# Side-chain replacements in a nanobody against a putative Pseudomonas quinol monooxygenase

The target was a putative quinol monooxygenase from Pseudomonas, possibly one domain of it: MNSTHLTVIRAQSDCAERLGVRLHDLLAPARAQAGCLGFEIRQAADDPMAWWLSGTWGSPGAMQQYFAAPWLQRVLDQALAEGLIGSLACPEQAA

The starting design was a nanobody: QVQLQESGGGLVQAGGSLRLSCAASGTISGINIMGWYRQAPGKEREFVATIKIGGGTYYADSVKGRFTISRDNAKNTVYLQMNSLKPEDTAVYYCAVIKWYVGGGLYFYRYWGQGTQVTVSS

Here is the predicted structure of the unmutated complex.
């Protein structure tokens, strides 16, 4: 069964572009991860401070491996450490 | 739960120095980042400095070269050495820690201290 997720990451004040640059580091490793059927990063049309990460995975297990991936946590840790992230939410993550 | 105890704030003249401390206790496993934010009256809370468990440090441009963040791993304590203080540095300073949690999704939690007032007189 395909599993999908949406993660909304909002930038700290004046950090939207820098956050976008950091988040785009996720594209290649996410799309190369086993079980990835699609992965996109989009800036919200009506809120330039918000970035949307969406992924489609071939199984719930593949999606859980993505959430636990060390490379994902390293990129997000770096963005947090640089003060770029104001908030992060995963609305309705039931696959 | 993570509990944070801040200390070291106060009143100081411009050009002076202060050293803030923040000790973390409780369920401290999984803390990857500790740091400091500040909030001046009528303004949003802003990033000041962070330190990663591996030792990398990051600073807001407004404090680079004047502030130094450090960590005592044995005490789970983060410090902020503030030198060459300016009236613009006047704010409530909040200690922050960040924990990751992976359970059906991706989460981080940012825990805040109570804040300590820093006042820099001209």

Every structure and effect here was predicted, and none rests on binding measurements. Numbering is sequential along each chain.

The nanobody's CDR3 loop laid Trp100, Val102, Leu106 and Phe108 against a hydrophobic target surface including Phe67, Leu76, Leu80 and Leu88. CDR1 and CDR2 met the target helix around Asp77, Gln78 and Ala81, while the framework hydrogen-bonded to target Gln12 and Ser13. Each round altered the best design so far, called the template.

1. The replacements were asparagine 32 to serine, isoleucine 33 to phenylalanine, tyrosine 58 to asparagine and glycine 105 to arginine. Ile33 had packed against target Asp77, Leu80 and Ala81, and Tyr58 had hydrogen-bonded to target Gln78; the others only grazed the target. The modelled interaction got stronger, and this became the template. Phe33 covered target Leu80 and Ala81, Asn58 lacked the hydrogen bond, and Arg105 reached target Gln93. An aromatic ring may suit that nonpolar patch, but no replacement was tested alone.

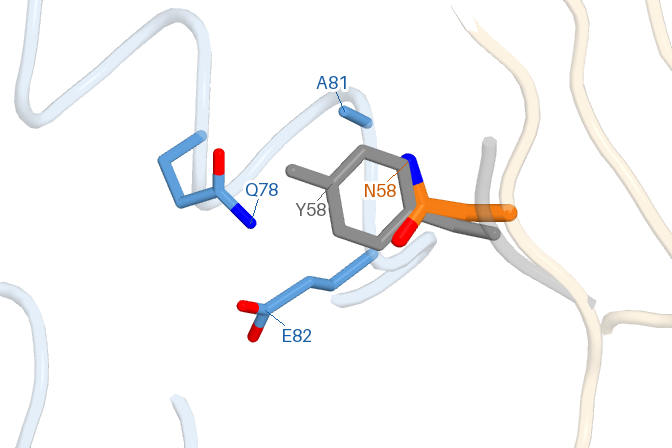
Tyrosine 58 to asparagine, with the old side chain gray, the new one orange and target Gln78, Ala81 and Glu82 blue. In every panel, a dashed line is a polar contact in that particular model; the text follows the consensus of the predictions, so the two can differ.

2. Glycine 56 to serine, away from the interface, accompanied arginine 105 to glycine and leucine 106 to isoleucine. Arg105 had touched target Gln93, and Leu106 target Phe67, Leu88 and Cys90. This design came out far ahead in the prediction and became the template. Ile106 lay against target Phe67, Leu72, Gln73 and Leu76, while binder Ser32 and Lys52 gained hydrogen bonds to target Asp77 and Gln78, respectively. Glycine's flexibility and isoleucine's branched shape may together have seated the loop better.

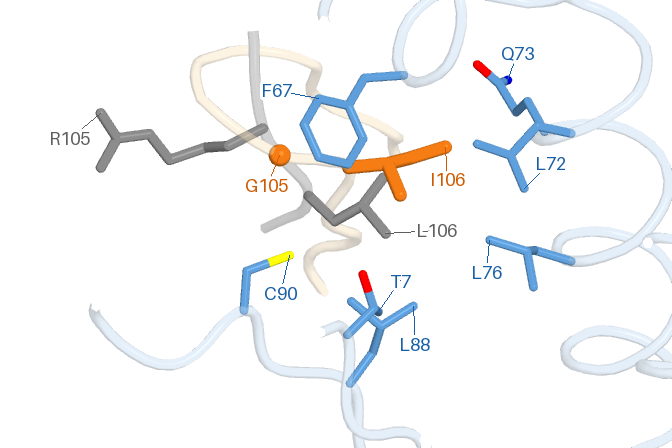
Leucine 106 to isoleucine and arginine 105 to glycine, near target Phe67, Leu72, Leu76 and Cys90.

3. Next came serine 32 to asparagine, asparagine 58 to tyrosine and tryptophan 100 to tyrosine. In the template, Ser32 and Trp100 hydrogen-bonded to target Asp77 and Asn58 to target Gln78; Trp100 also covered target Leu76, Leu80 and Leu88. The variant was much less likely to bind, by the model. Tyr100 still bonded to Asp77 but missed Leu88, and positions 32 and 58 lost their hydrogen bonds. Those polar losses and the smaller ring may all have contributed.

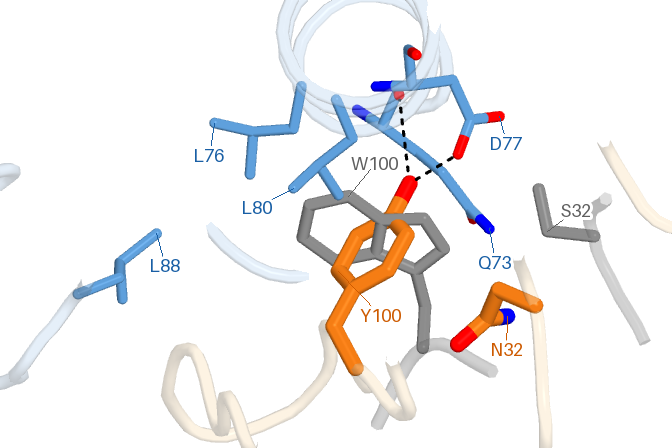
Tryptophan 100 to tyrosine and serine 32 to asparagine, beside target Asp77, Leu80 and Leu88.

4. This round combined phenylalanine 33 to tyrosine, glycine 104 to proline, glycine 105 to leucine and arginine 110 to threonine. Phe33 had rested on the target helix, the glycines had made little contact, and Arg110 had hydrogen-bonded to the backbone of target Ile85 and Gly86. The modelled interaction got far weaker, with no reliable placement. The loop may have stiffened, and threonine was probably too short for arginine's bonds.

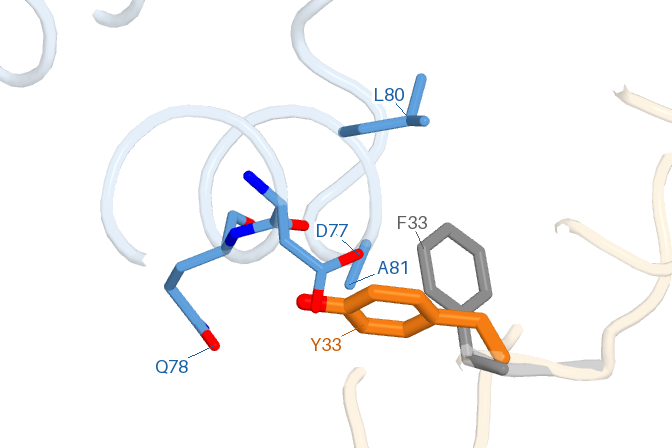
Phenylalanine 33 to tyrosine, overlaid on the template's pose near target Asp77, Leu80 and Ala81.

5. Serine 29 to aspartate and tyrosine 101 to tryptophan, both without steady contacts, joined phenylalanine 33 to methionine and tyrosine 107 to arginine. Phe33 had touched target Asp77, Leu80 and Ala81, and Tyr107 target Cys90. The result was inferior by the score. Met33 kept the same partners, but Arg107 left Cys90, and binder Trp100 and Val102 lost contacts, suggesting looser CDR3 packing.

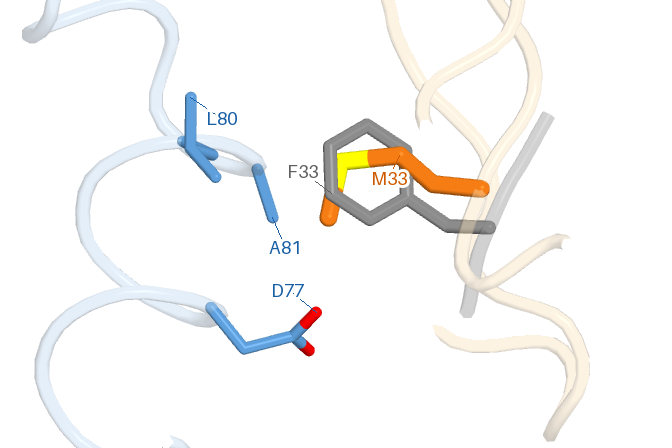
Phenylalanine 33 to methionine, beside target Asp77, Leu80 and Ala81.

6. The replacements were threonine 50 to methionine, glycine 105 to valine, isoleucine 106 to tryptophan and arginine 110 to serine. Thr50 and Arg110 had hydrogen-bonded to target backbone, Thr50 at Ala81, while Ile106, beside Gly105, had sat among the target's nonpolar residues. The set was expected to reduce affinity sharply, and the model found no convincing complex. Lost hydrogen bonds and crowding by tryptophan were plausible causes.

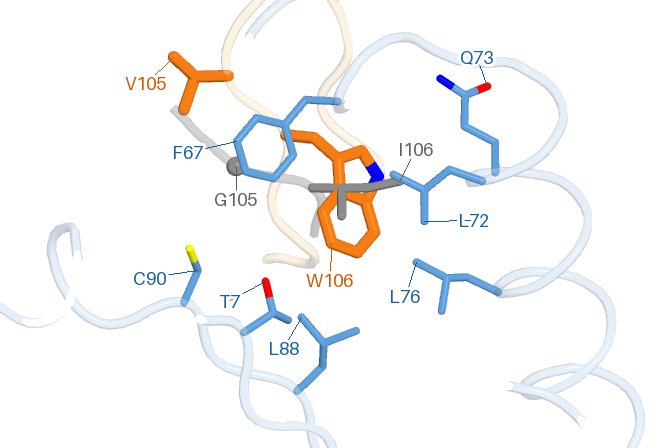
Isoleucine 106 to tryptophan and glycine 105 to valine, near target Phe67, Leu72 and Leu76.

7. Lysine 52 to tyrosine came with asparagine 58 to alanine and glycine 105 to valine. Lys52 had formed a salt bridge with target Asp77 and, like Asn58, a hydrogen bond to target Gln78; Gly105 had brushed target Phe67 and Cys90. The variant fell far behind in the prediction, its position uncertain. Removing the positive charge and asparagine's amide probably undermined this polar network.

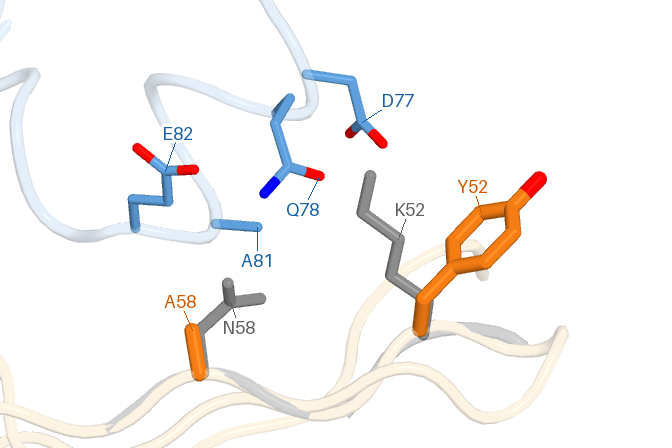
Lysine 52 to tyrosine and asparagine 58 to alanine, overlaid on the template's pose near target Asp77 and Gln78.

8. This round brought threonine 50 to aspartate, lysine 52 to alanine, valine 102 to lysine and tyrosine 107 to phenylalanine. The old residues had met target Ala81, Asp77, Phe67 and Cys90, respectively. By the model, binding became far less likely, and no arrangement was dependable. Losing lysine while adding aspartate probably suited the acidic helix poorly, and Lys102 put charge at a nonpolar site.

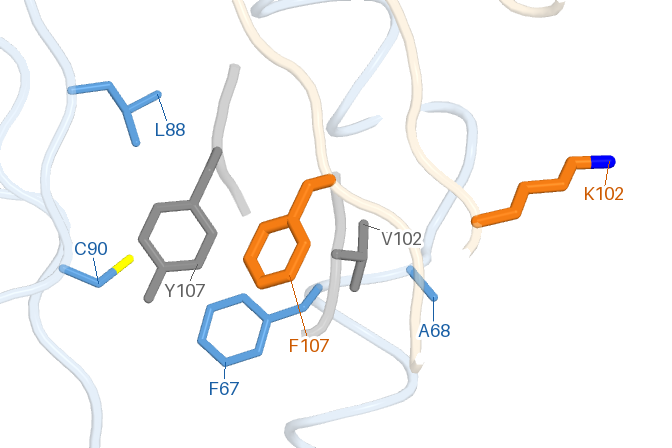
Tyrosine 107 to phenylalanine and valine 102 to lysine, overlaid on the template's pose near target Phe67, Ala68 and Cys90.

9. Asparagine 58 to valine, isoleucine 98 to tyrosine, tryptophan 100 to tyrosine and arginine 110 to valine came together. Asn58 and Arg110 had supplied hydrogen bonds, while Ile98 and Trp100 had both touched target Leu80. The design was markedly inferior by the score and could not be placed reliably. Valine side chains cannot hydrogen-bond, and two tyrosines may have fitted poorly around Leu80.

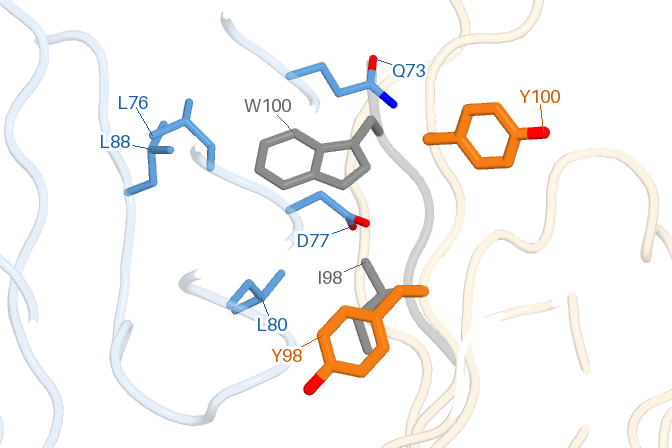
Tryptophan 100 and isoleucine 98 to tyrosine, overlaid on the template's pose near target Leu76, Asp77 and Leu80.

10. CDR3 received tryptophan 100 to threonine, glycine 105 to leucine, isoleucine 106 to arginine and phenylalanine 108 to tyrosine. Glycine aside, these residues had covered the target's hydrophobic surface, Phe108 at Leu80, Ile85 and Leu88. A large drop in affinity was predicted, with no trustworthy geometry. Smaller or more polar side chains probably covered that surface badly.

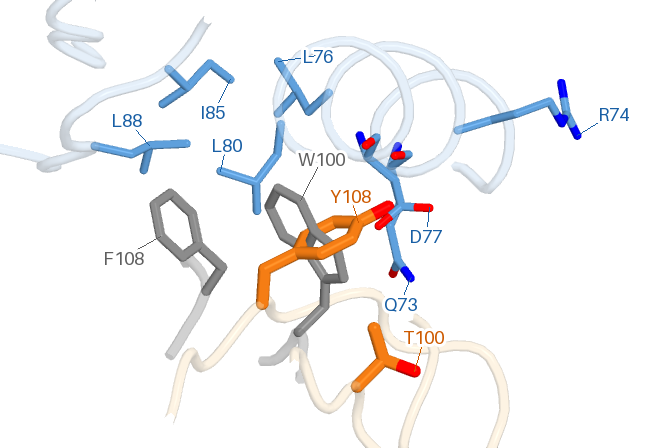
Phenylalanine 108 to tyrosine and tryptophan 100 to threonine, overlaid on the template's pose near target Leu80, Ile85 and Leu88.

11. The replacements were serine 32 to isoleucine, phenylalanine 33 to tyrosine and isoleucine 106 to methionine. Ser32 and Phe33 had met target Asp77, and Ile106 target Phe67 and Leu76. The modelled interaction weakened greatly, leaving the placement unresolved. Losing serine's hydroxyl and isoleucine's compact shape may have mattered.

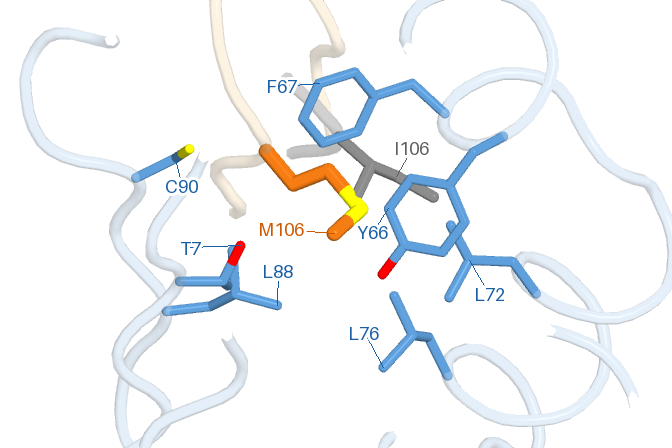
Isoleucine 106 to methionine, near target Phe67, Leu72 and Leu76.

12. Threonine 50 to phenylalanine accompanied glycine 105 to tryptophan and phenylalanine 108 to methionine. Thr50 had bonded to target Ala81, Gly105 had grazed target Cys90, and Phe108 had reached target Ile85 and Leu88. This variant finished well behind in the prediction, without a credible complex. Phenylalanine at 50 could not keep the hydrogen bond, and methionine perhaps covered less surface than the ring at 108.

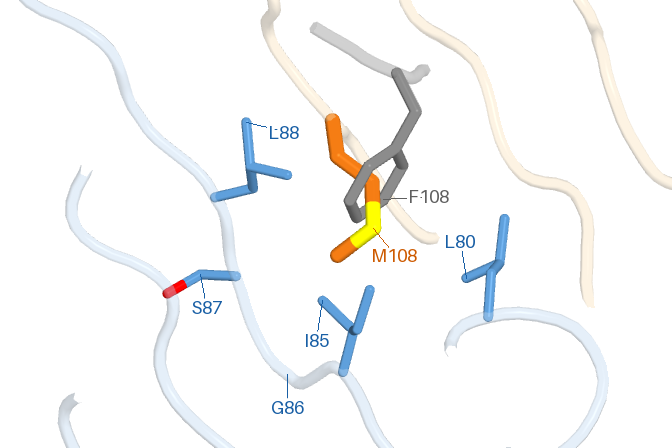
Phenylalanine 108 to methionine, beside target Leu80, Ile85 and Leu88.

13. This round made isoleucine 106 to leucine, tyrosine 107 to phenylalanine and arginine 110 to lysine. The old residues had contacted target Phe67, Cys90 and the Ile85–Gly86 backbone, respectively. Affinity was expected to fall steeply, and the model settled on no firm arrangement. Leu106 had been accommodated earlier, and the contacts did not explain so large an effect from such conservative replacements.

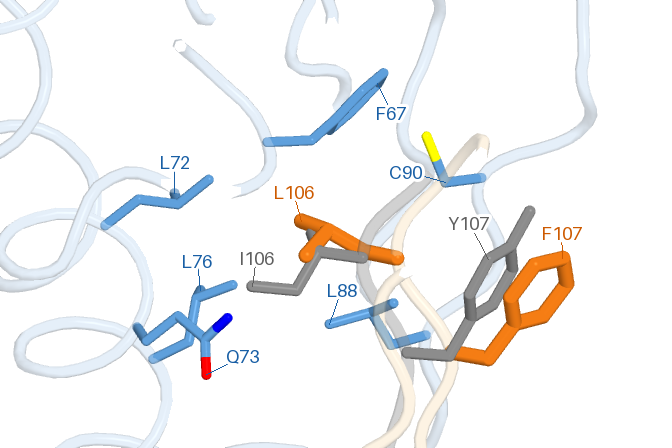
Isoleucine 106 to leucine and tyrosine 107 to phenylalanine, near target Phe67, Leu76 and Cys90.

14. Phenylalanine 33 to tryptophan joined valine 102 to phenylalanine, isoleucine 106 to phenylalanine and arginine 110 to asparagine. Phe33 had covered target Ala81, Val102 and Ile106 had shared target Phe67, and Arg110 had bonded to target backbone. The model judged binding much less likely and gave no secure placement. The larger rings may have crowded the interface, while asparagine lacked arginine's reach.

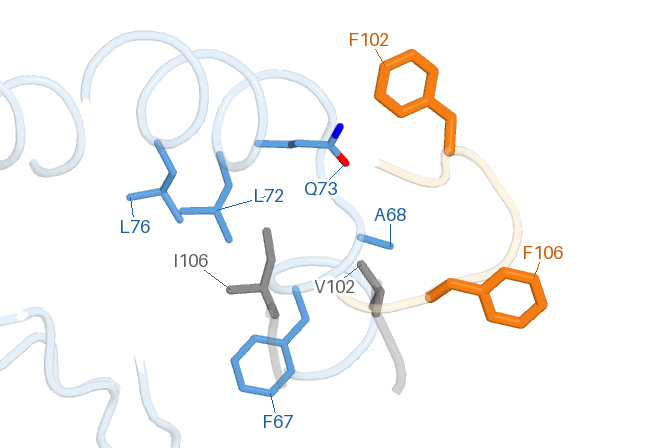
Isoleucine 106 and valine 102 to phenylalanine, overlaid on the template's pose near target Phe67, Ala68 and Leu76.

15. Isoleucine 28 to threonine and glycine 54 to serine, neither in steady contact, came with asparagine 58 to tyrosine and tyrosine 107 to arginine. Asn58 had bonded to target Gln78, and Tyr107 had touched target Cys90. The variant came out behind in the prediction. Tyr58 kept asparagine's contacts, and Arg107 formed a salt bridge with target Glu92. As in round 5, however, binder Trp100 lost target Leu88 and binder Val102 lost target Phe67, so arginine here may have disturbed the loop's packing.

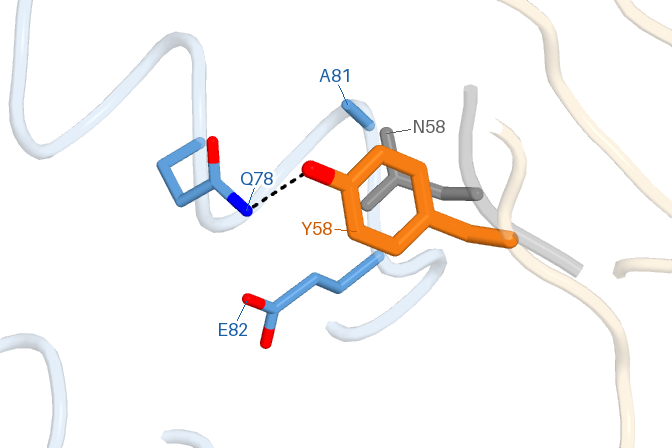
Asparagine 58 to tyrosine, beside target Gln78, Ala81 and Glu82.

16. The replacements were phenylalanine 33 to tyrosine, asparagine 58 to tyrosine and glycine 105 to glutamine. Phe33 had packed against target Asp77, Asn58 had bonded to target Gln78, and Gly105 had skimmed target Cys90. The design was far inferior by the score. Tyr33 hydrogen-bonded to Asp77 and Gln105 packed against Cys90, but binder Ser32 lost its bond to Asp77, and positions 52 and 58 theirs to Gln78. The new hydroxyl may have disrupted the existing network.

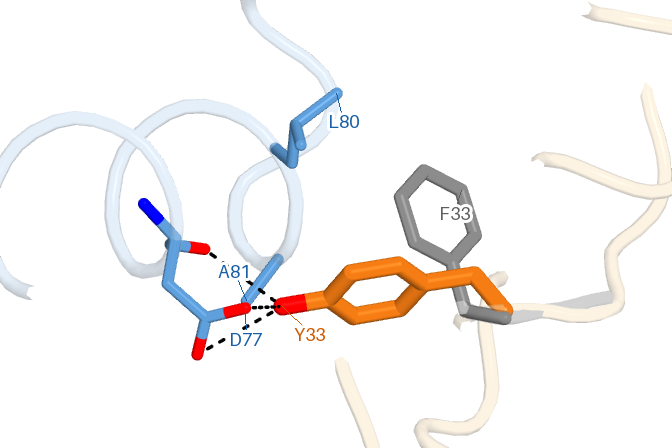
Phenylalanine 33 to tyrosine, with the old binder overlaid on the new pose near target Asp77, Leu80 and Ala81.

The best design came from round 2. It carried Ser32, Phe33, Ser56, Asn58 and Ile106 as its differences from the start, and finished far ahead of it with a confidently predicted interface: QVQLQESGGGLVQAGGSLRLSCAASGTISGISFMGWYRQAPGKEREFVATIKIGGSTNYADSVKGRFTISRDNAKNTVYLQMNSLKPEDTAVYYCAVIKWYVGGGIYFYRYWGQGTQVTVSS

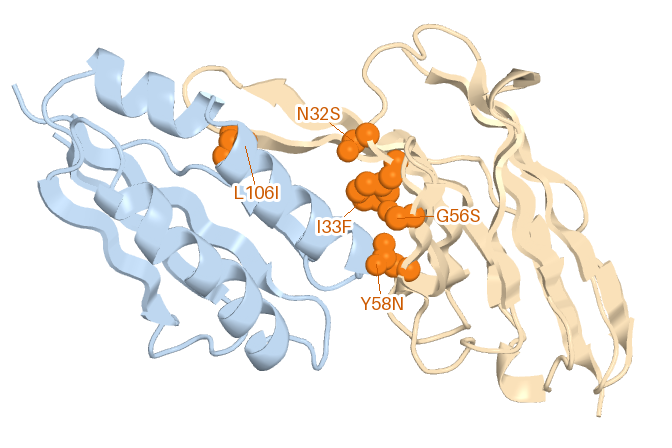
The final complex, with the target pale blue, the binder pale orange and side chains differing from the start as orange spheres.

The predictions favored covering the target's hydrophobic surface with large aromatics at binder positions 100 and 108, compact aliphatics at 98, 102 and 106, phenylalanine at 33 and tyrosine at 107. Target Asp77 and Gln78 were best met by binder Ser32, a positive Lys52 and Asn58, and exposed target backbone by Thr50 and Arg110. Glycine at 105 featured in the best design, although arginine was tolerated. The predictions disfavored added bulk or charge at the nonpolar contacts, tyrosine at 33, and new polar bonds gained at the expense of existing contacts. Because replacements always came in groups, each single-position preference remained an inference.